# Reshaping a minibinder along a strand of a DUF3846 protein

The binder covers an exposed β-strand on its target, a DUF3846 domain-containing protein from Gammaproteobacteria, together with the nearby amino terminus. This surface offers backbone groups for hydrogen bonding, flanked by aliphatic, aromatic and charged side chains.

Target sequence: MSVAIKFEIKGTPTTGYVLFKTYEEIGYNKLASFQQLVGGLIEPVAYIDGAVLLMNENALNDGLLAWRVPPELERIVPEHFRVNGHKVLCGPVILVADDGEDYHGFKTVELAENALK

The starting minibinder has 93 residues. Its third strand pairs with the target strand, while its second strand and first helix add side-chain contacts.

Starting binder: SEALRRLARKLARAREAAEEMKRLRKDEFGAERSRVIVKGADADKPDKPVRVTVEYDALLGGEPVTNSAQSIVPPDEDRAAARLWLIAEGIAQ

All structures and outcomes here are computed predictions, and real binding may differ. Each mutant is made from, and compared with, the best design so far, called the template.

## The paired strands and their flanks

What does A69E do in the binder's third strand?

Result: Predicted affinity falls sharply, and the template stays. Binder Ala69 rests against target Phe20, whereas the glutamate mutant cannot be placed reliably on the target. A larger, charged side chain probably fits poorly against this aromatic ring.

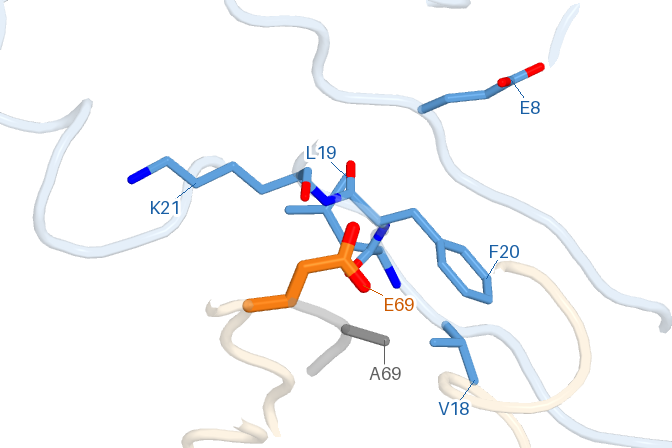
A69E is overlaid on the template's pose near target Val18, Phe20 and Lys21, with the old side chain gray, the new one orange and target residues blue. The close-ups each come from a single predicted structure, whose polar contacts are dashed; a bond that most other predictions lack is treated as absent in the text.

How does E20H/M21Y/L60Y/Q93E fare, spanning the first helix, second strand and tail?

Result: The predicted loss is large. In the template, binder Met21 touches target Val18, and binder Leu60 nestles among target Met1, Val3, Tyr23, Glu24 and Glu25. The mutant has no dependable modelled arrangement. Tyrosine may crowd either site, but no change is isolated.

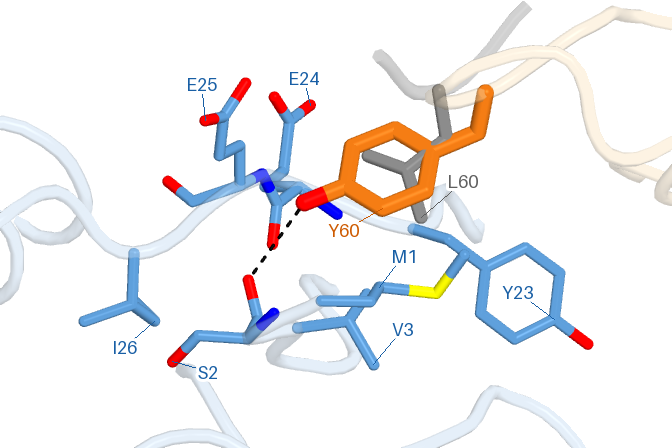
L60Y is shown among target Met1, Val3, Tyr23, Glu24 and Glu25.

What follows from R83T in the second helix?

Result: Predicted affinity rises greatly, and this mutant becomes the template. Binder Arg83 has no consistent partner, but Thr83 hydrogen-bonds to the backbone of target Thr15, partly through its own backbone. The binder shifts, bringing its Ser71, Leu86 and Ile87 against target Val18. In exchange, binder Met21, Arg25 and Glu28 release target Val18, Phe20 and Lys10, respectively. The shorter side chain may let the second helix approach more closely.

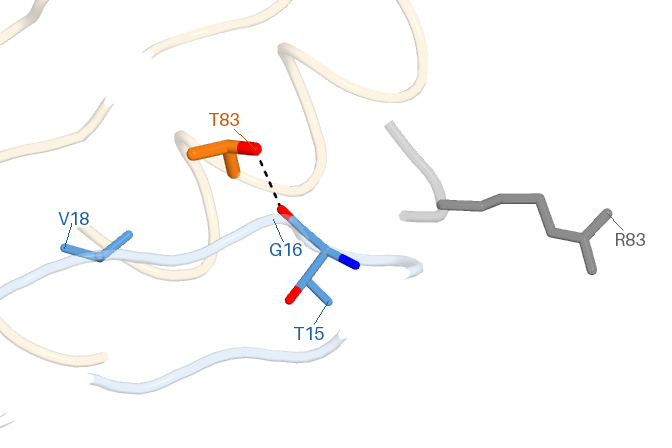
R83T appears beside target Thr15, Gly16 and Val18, with the old binder overlaid on the new pose.

What is the effect of E63V/S68R/S71V/A82H in the third strand and second helix?

Result: A large predicted loss follows. Binder Arg68 keeps the backbone pairing and forms a salt bridge with target Glu72, but brings its positive charge near target Lys21. Binder Val71 lacks serine's hydrogen bond to the backbone of target Tyr17, and binder His82 only grazes target Thr15, where alanine sits snugly. Any of these could contribute.

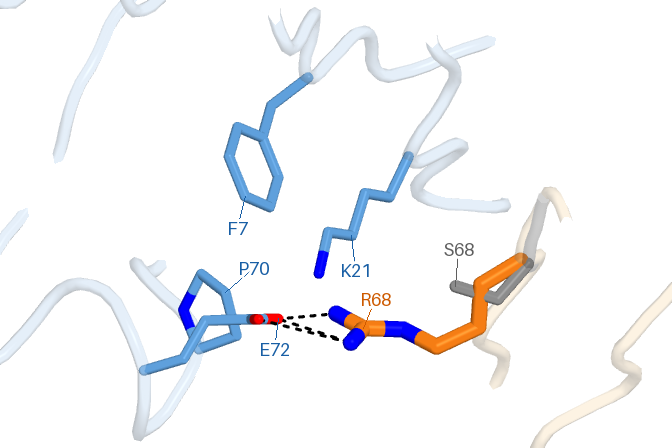
S68R is shown with target Phe7, Lys21, Pro70 and Glu72.

What happens with L60Q in the second strand?

Result: Predicted affinity drops steeply. Binder Leu60 lies against target Val3, Tyr23, Glu24 and Glu25, and with glutamine no convincing complex emerges. Since the side chains are similar in size, leucine's nonpolar character probably matters here.

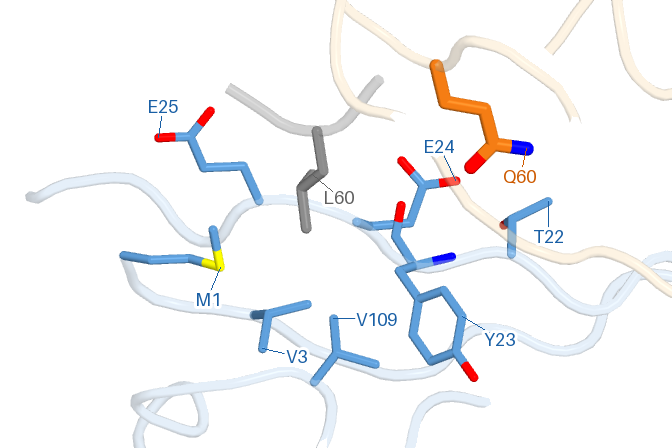
L60Q is overlaid on the template's pose near target Val3, Tyr23, Glu24 and Glu25.

## The helices beside the target strand

How does L24K/D57K/S71A/T83R compare with the template?

Result: Predicted affinity falls. Restoring binder Arg83 removes the hydrogen bonds to target Thr15, and binder Ala71 only skims target Tyr17 and Val18. Neither new lysine engages the target. The reversal at binder position 83 is the likeliest cause, given the earlier effect of R83T alone.

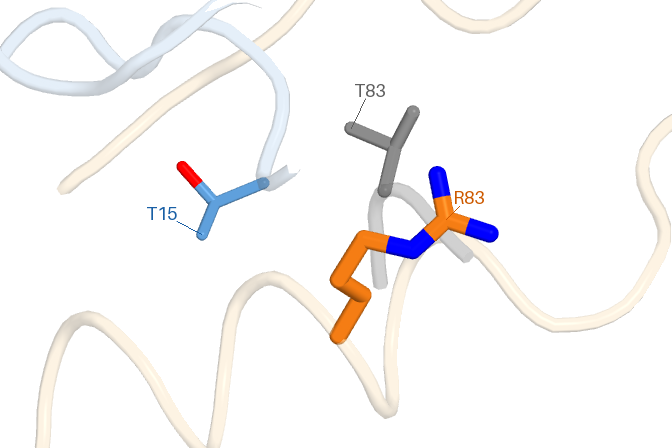
T83R appears beside target Thr15, with the old binder overlaid on the new pose.

What does R25L do in the first helix?

Result: It brings a predicted loss. Binder Arg25 has no lasting contact in this template, while Leu25 reaches target Phe20, as does binder Phe29. However, the binder shifts, its Thr83 loses the hydrogen bonds to target Thr15, and its Ser71 leaves target Val18. The added hydrophobic contacts seem not to repay that cost.

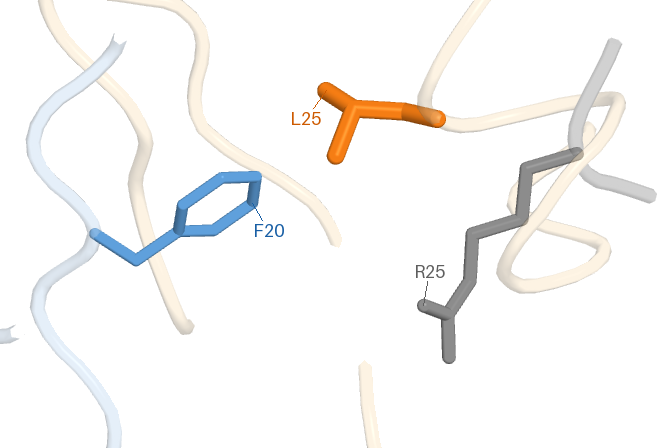
R25L appears beside target Phe20, with the old binder overlaid on the new pose.

## Along the binder's third strand

What comes of T66I/N67H/S68E/Q70L?

Result: Predicted affinity is much lower. In the template, binder Asn67, Ser68 and Gln70 hydrogen-bond to the backbone of target Tyr23, Lys21 and Leu19, respectively. The mutant's placement is uncertain. The changes may disturb this pairing, though their separate effects are unknown.

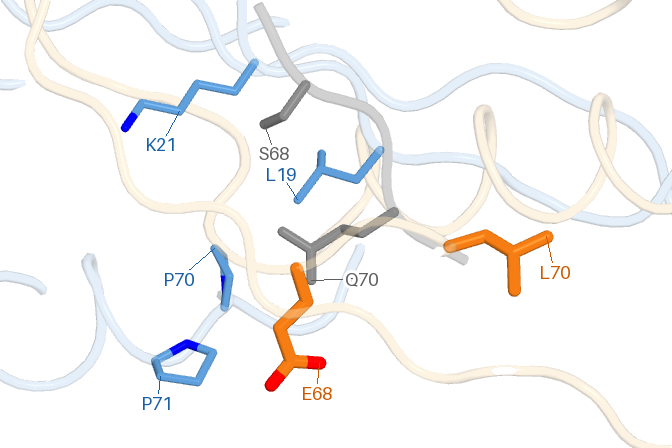
Q70L and S68E are overlaid on the template's pose near target Leu19, Lys21, Pro70 and Pro71.

How does T66I/N67G/Q70S/R79V fare, with its last change in the second helix?

Result: This is also a large predicted loss, with no trustworthy model of the complex. Glycine removes the binder Asn67 side chain that lies against target Thr22, and may make the strand too flexible. This mutant and the previous one both alter binder positions 66, 67 and 70, so none can be singled out.

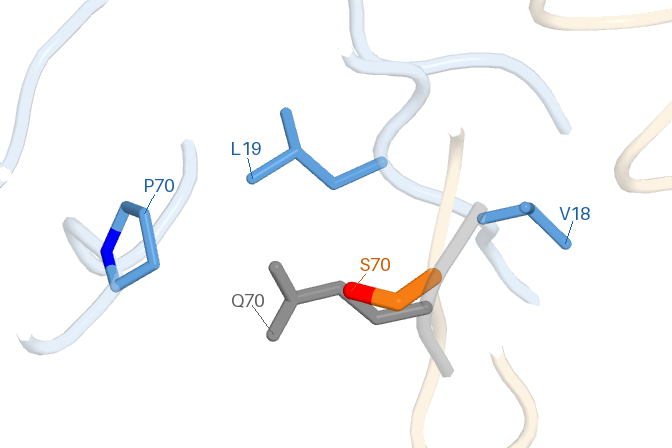
Q70S is overlaid on the template's pose near target Val18, Leu19 and Pro70.

What does S71I do on its own?

Result: Predicted affinity falls a long way. Binder Ile71 still touches target Val18 but loses serine's hydrogen bond to the backbone of target Tyr17. Elsewhere, binder Tyr56 meets target Phe20, and binder Arg51 approaches the similarly charged target Arg68. The lost bond, added bulk or repulsion could be responsible.

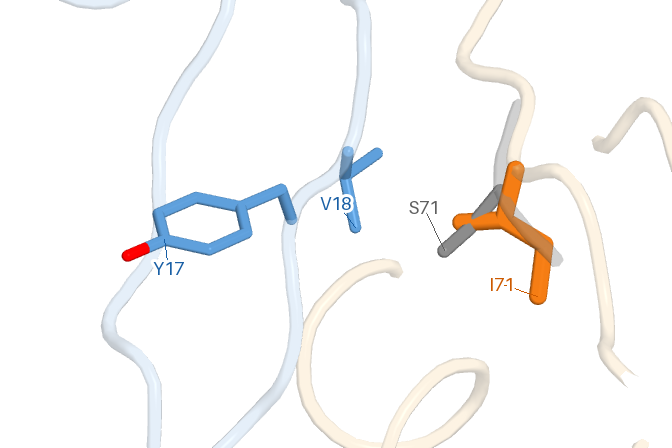
S71I is shown with target Tyr17 and Val18.

## The rim and center of the interface

What is the effect of L4I/A31P/S34V/G61N?

Result: Predicted affinity is essentially unchanged, so the template stays. Binder positions 4, 31 and 34 do not engage the target before or after. In a binder loop, Asn61 hydrogen-bonds to target Glu25, which glycine only brushes. Such a bond may gain little because it competes with water.

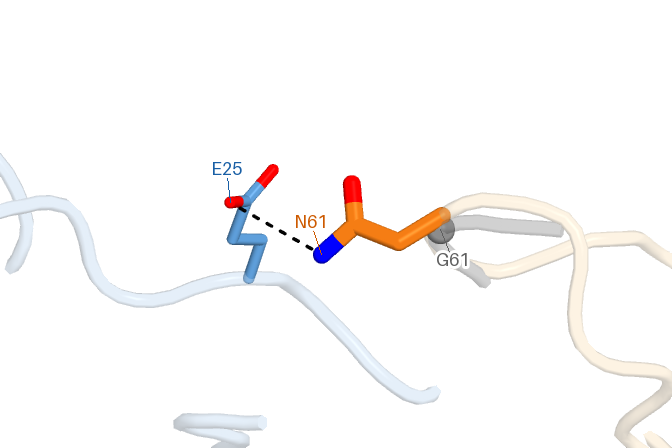
G61N is shown beside target Glu25.

What happens with V65I/A82E/L86A/I91M in the third strand and second helix?

Result: The mutant suffers a large predicted loss. Binder Ile65 keeps valine's contact with target Tyr23, but binder Glu82 and Ala86 lose hold of target Thr15 and Val18, respectively. The hydrogen bonds from binder Thr83 also vanish. Together, the changes appear to unseat the second helix.

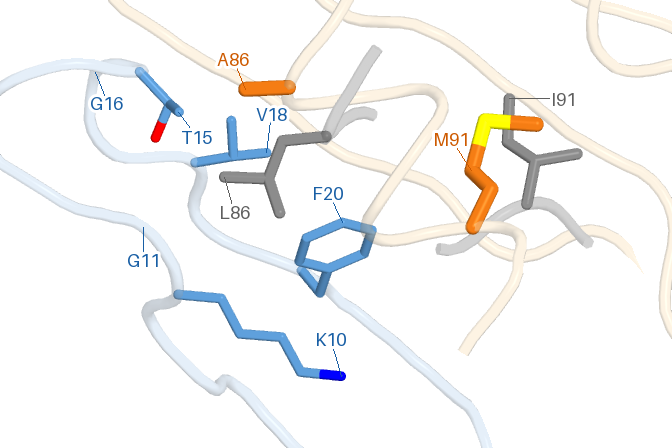
L86A and I91M are shown with target Lys10, Thr15, Val18 and Phe20.

How does L4I/E63R/Q70E/S71A fare, mostly in the third strand?

Result: Predicted affinity rises, and all four changes enter the template. Binder Arg63 still touches target Met1, and binder Ile4 stays out of contact. Binder Glu70 keeps the backbone bond to target Leu19 but loses the packing there. Binder Ala71 keeps target Val18 while giving up the bond to target Tyr17. These contacts do not explain the gain, and no single change can be credited.

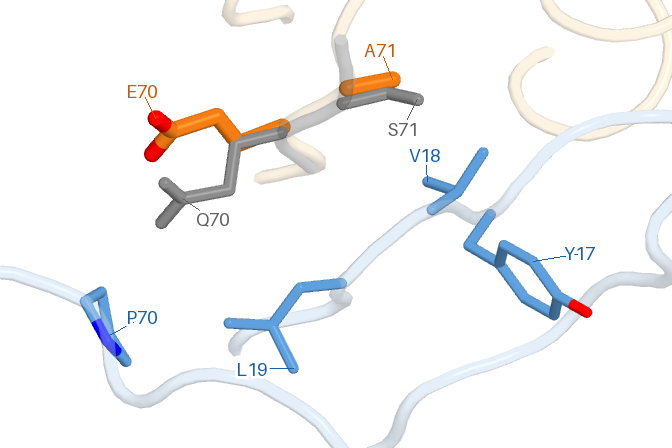
Q70E and S71A are shown with target Tyr17, Val18, Leu19 and Pro70.

What does the loop change G61N do by itself?

Result: Predicted affinity holds about level, and glycine is retained. Binder Asn61 makes fuller contact with target Glu25, this time without a hydrogen bond. Extra contact here again seems to count for little.

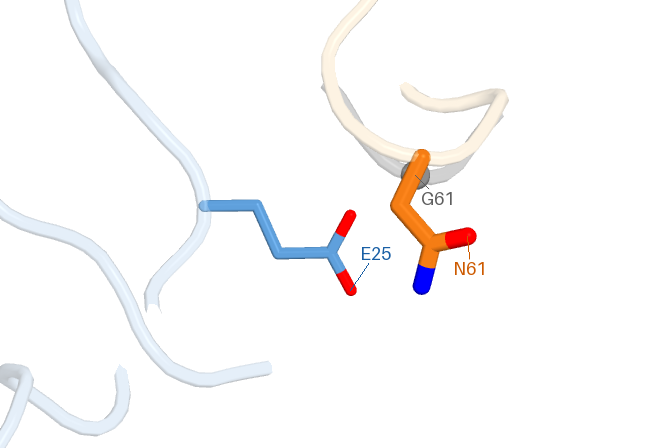
G61N is shown next to target Glu25.

## Side chains of the binder's sheet

What follows from L60Y/N67E/S68V/Q93I, in the sheet and tail?

Result: Predicted affinity drops heavily, and the mutant finds no well-defined position. The changes replace binder Leu60, the strand-pairing Asn67 and Ser68, and Gln93, which in the template hydrogen-bonds to target Lys10. Both mutants containing L60Y fare poorly, consistent with crowding, although neither isolates it.

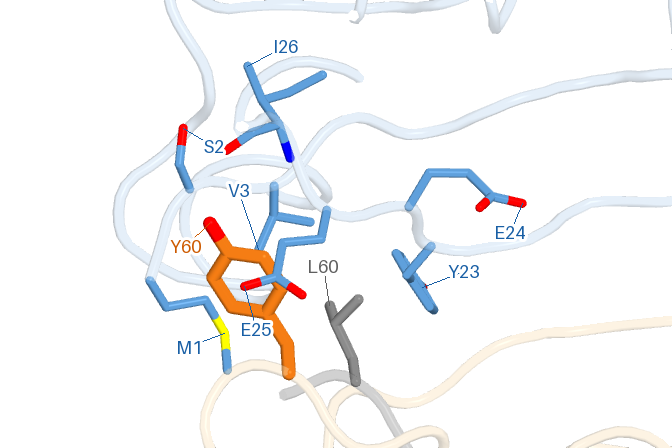
L60Y is overlaid on the template's pose near target Met1, Val3, Tyr23 and Glu25.

What does A71I do in the third strand?

Result: The predicted loss is large. Binder Ala71 sits against target Val18, whereas the bigger isoleucine makes only glancing contact with target Tyr17 and Val18. Isoleucine now loses to both serine and alanine, which suggests that bulk or branching matters more than the missing hydroxyl.

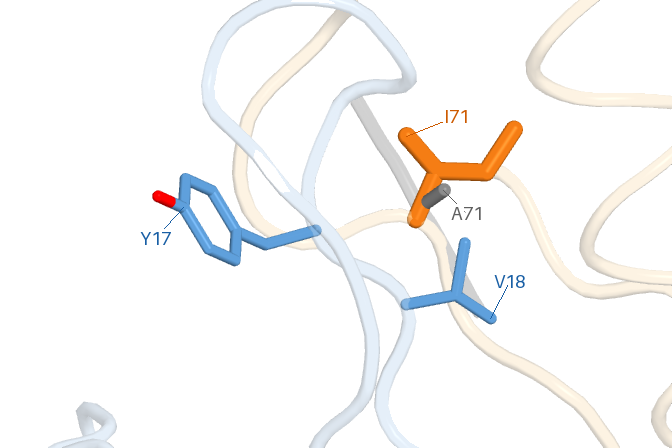
A71I is shown with target Tyr17 and Val18.

How does Y56L/L60M/V65L/A82T fare across the sheet and second helix?

Result: Predicted affinity falls sharply, leaving no reliable complex to inspect. In the template, binder Leu60 and Val65 both meet target Tyr23, binder Ala82 meets target Thr15, and binder Tyr56 lightly touches target Phe20 and Thr22. The replacements add no charge, so altered shape is a plausible cause, though the position responsible is unknown.

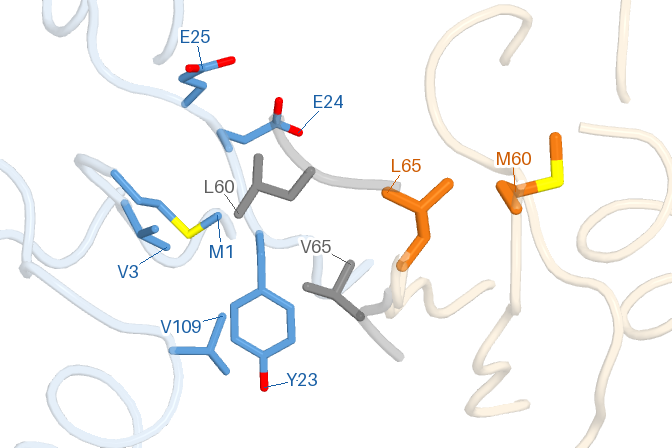
L60M and V65L are overlaid on the template's pose near target Met1, Val3, Tyr23 and Glu25.

## What this target wants from a binder

The best design carries L4I/E63R/Q70E/S71A/R83T. Its predicted affinity is far above that of the start, and its interface is modelled with confidence.

Final binder: SEAIRRLARKLARAREAAEEMKRLRKDEFGAERSRVIVKGADADKPDKPVRVTVEYDALLGGRPVTNSAEAIVPPDEDRAAATLWLIAEGIAQ

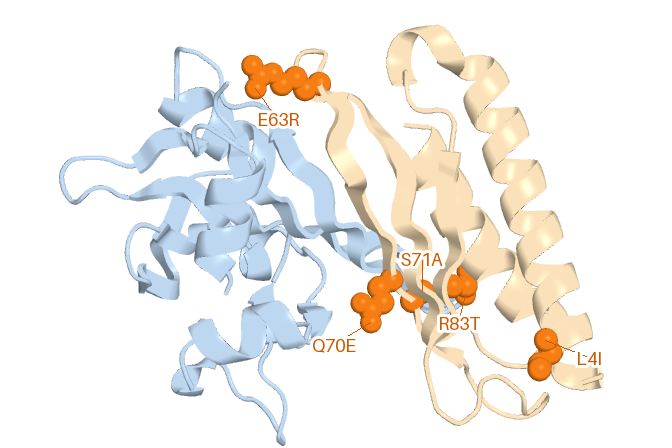
The final complex shows the target in pale blue and the binder in pale orange, with side chains that differ from the start as orange spheres.

The predictions favor a binder strand that pairs with the target backbone, with binder Asn67, Ser68 and Glu70 bonding to target Tyr23, Lys21 and Leu19. Small side chains suit this strand: alanine at binder position 69 against target Phe20, and alanine or serine at binder position 71 against target Val18.

At one end, the predictions favor nonpolar binder Leu60 and Val65 around target Tyr23. At the other, they favor binder Thr83 bonded to target Thr15, with the binder's compact Ala82 alongside and its hydrophobic Leu86 and Ile87 covering target Val18. The evidence is clearest for binder positions 60, 69, 71 and 83, each changed alone.

In the binder, the predictions argue against glutamine at 60, glutamate at 69, isoleucine at 71 and arginine at 83. They also disfavor extra hydrophobic contact from the first helix when it comes at the expense of the second helix's bonds to target Thr15.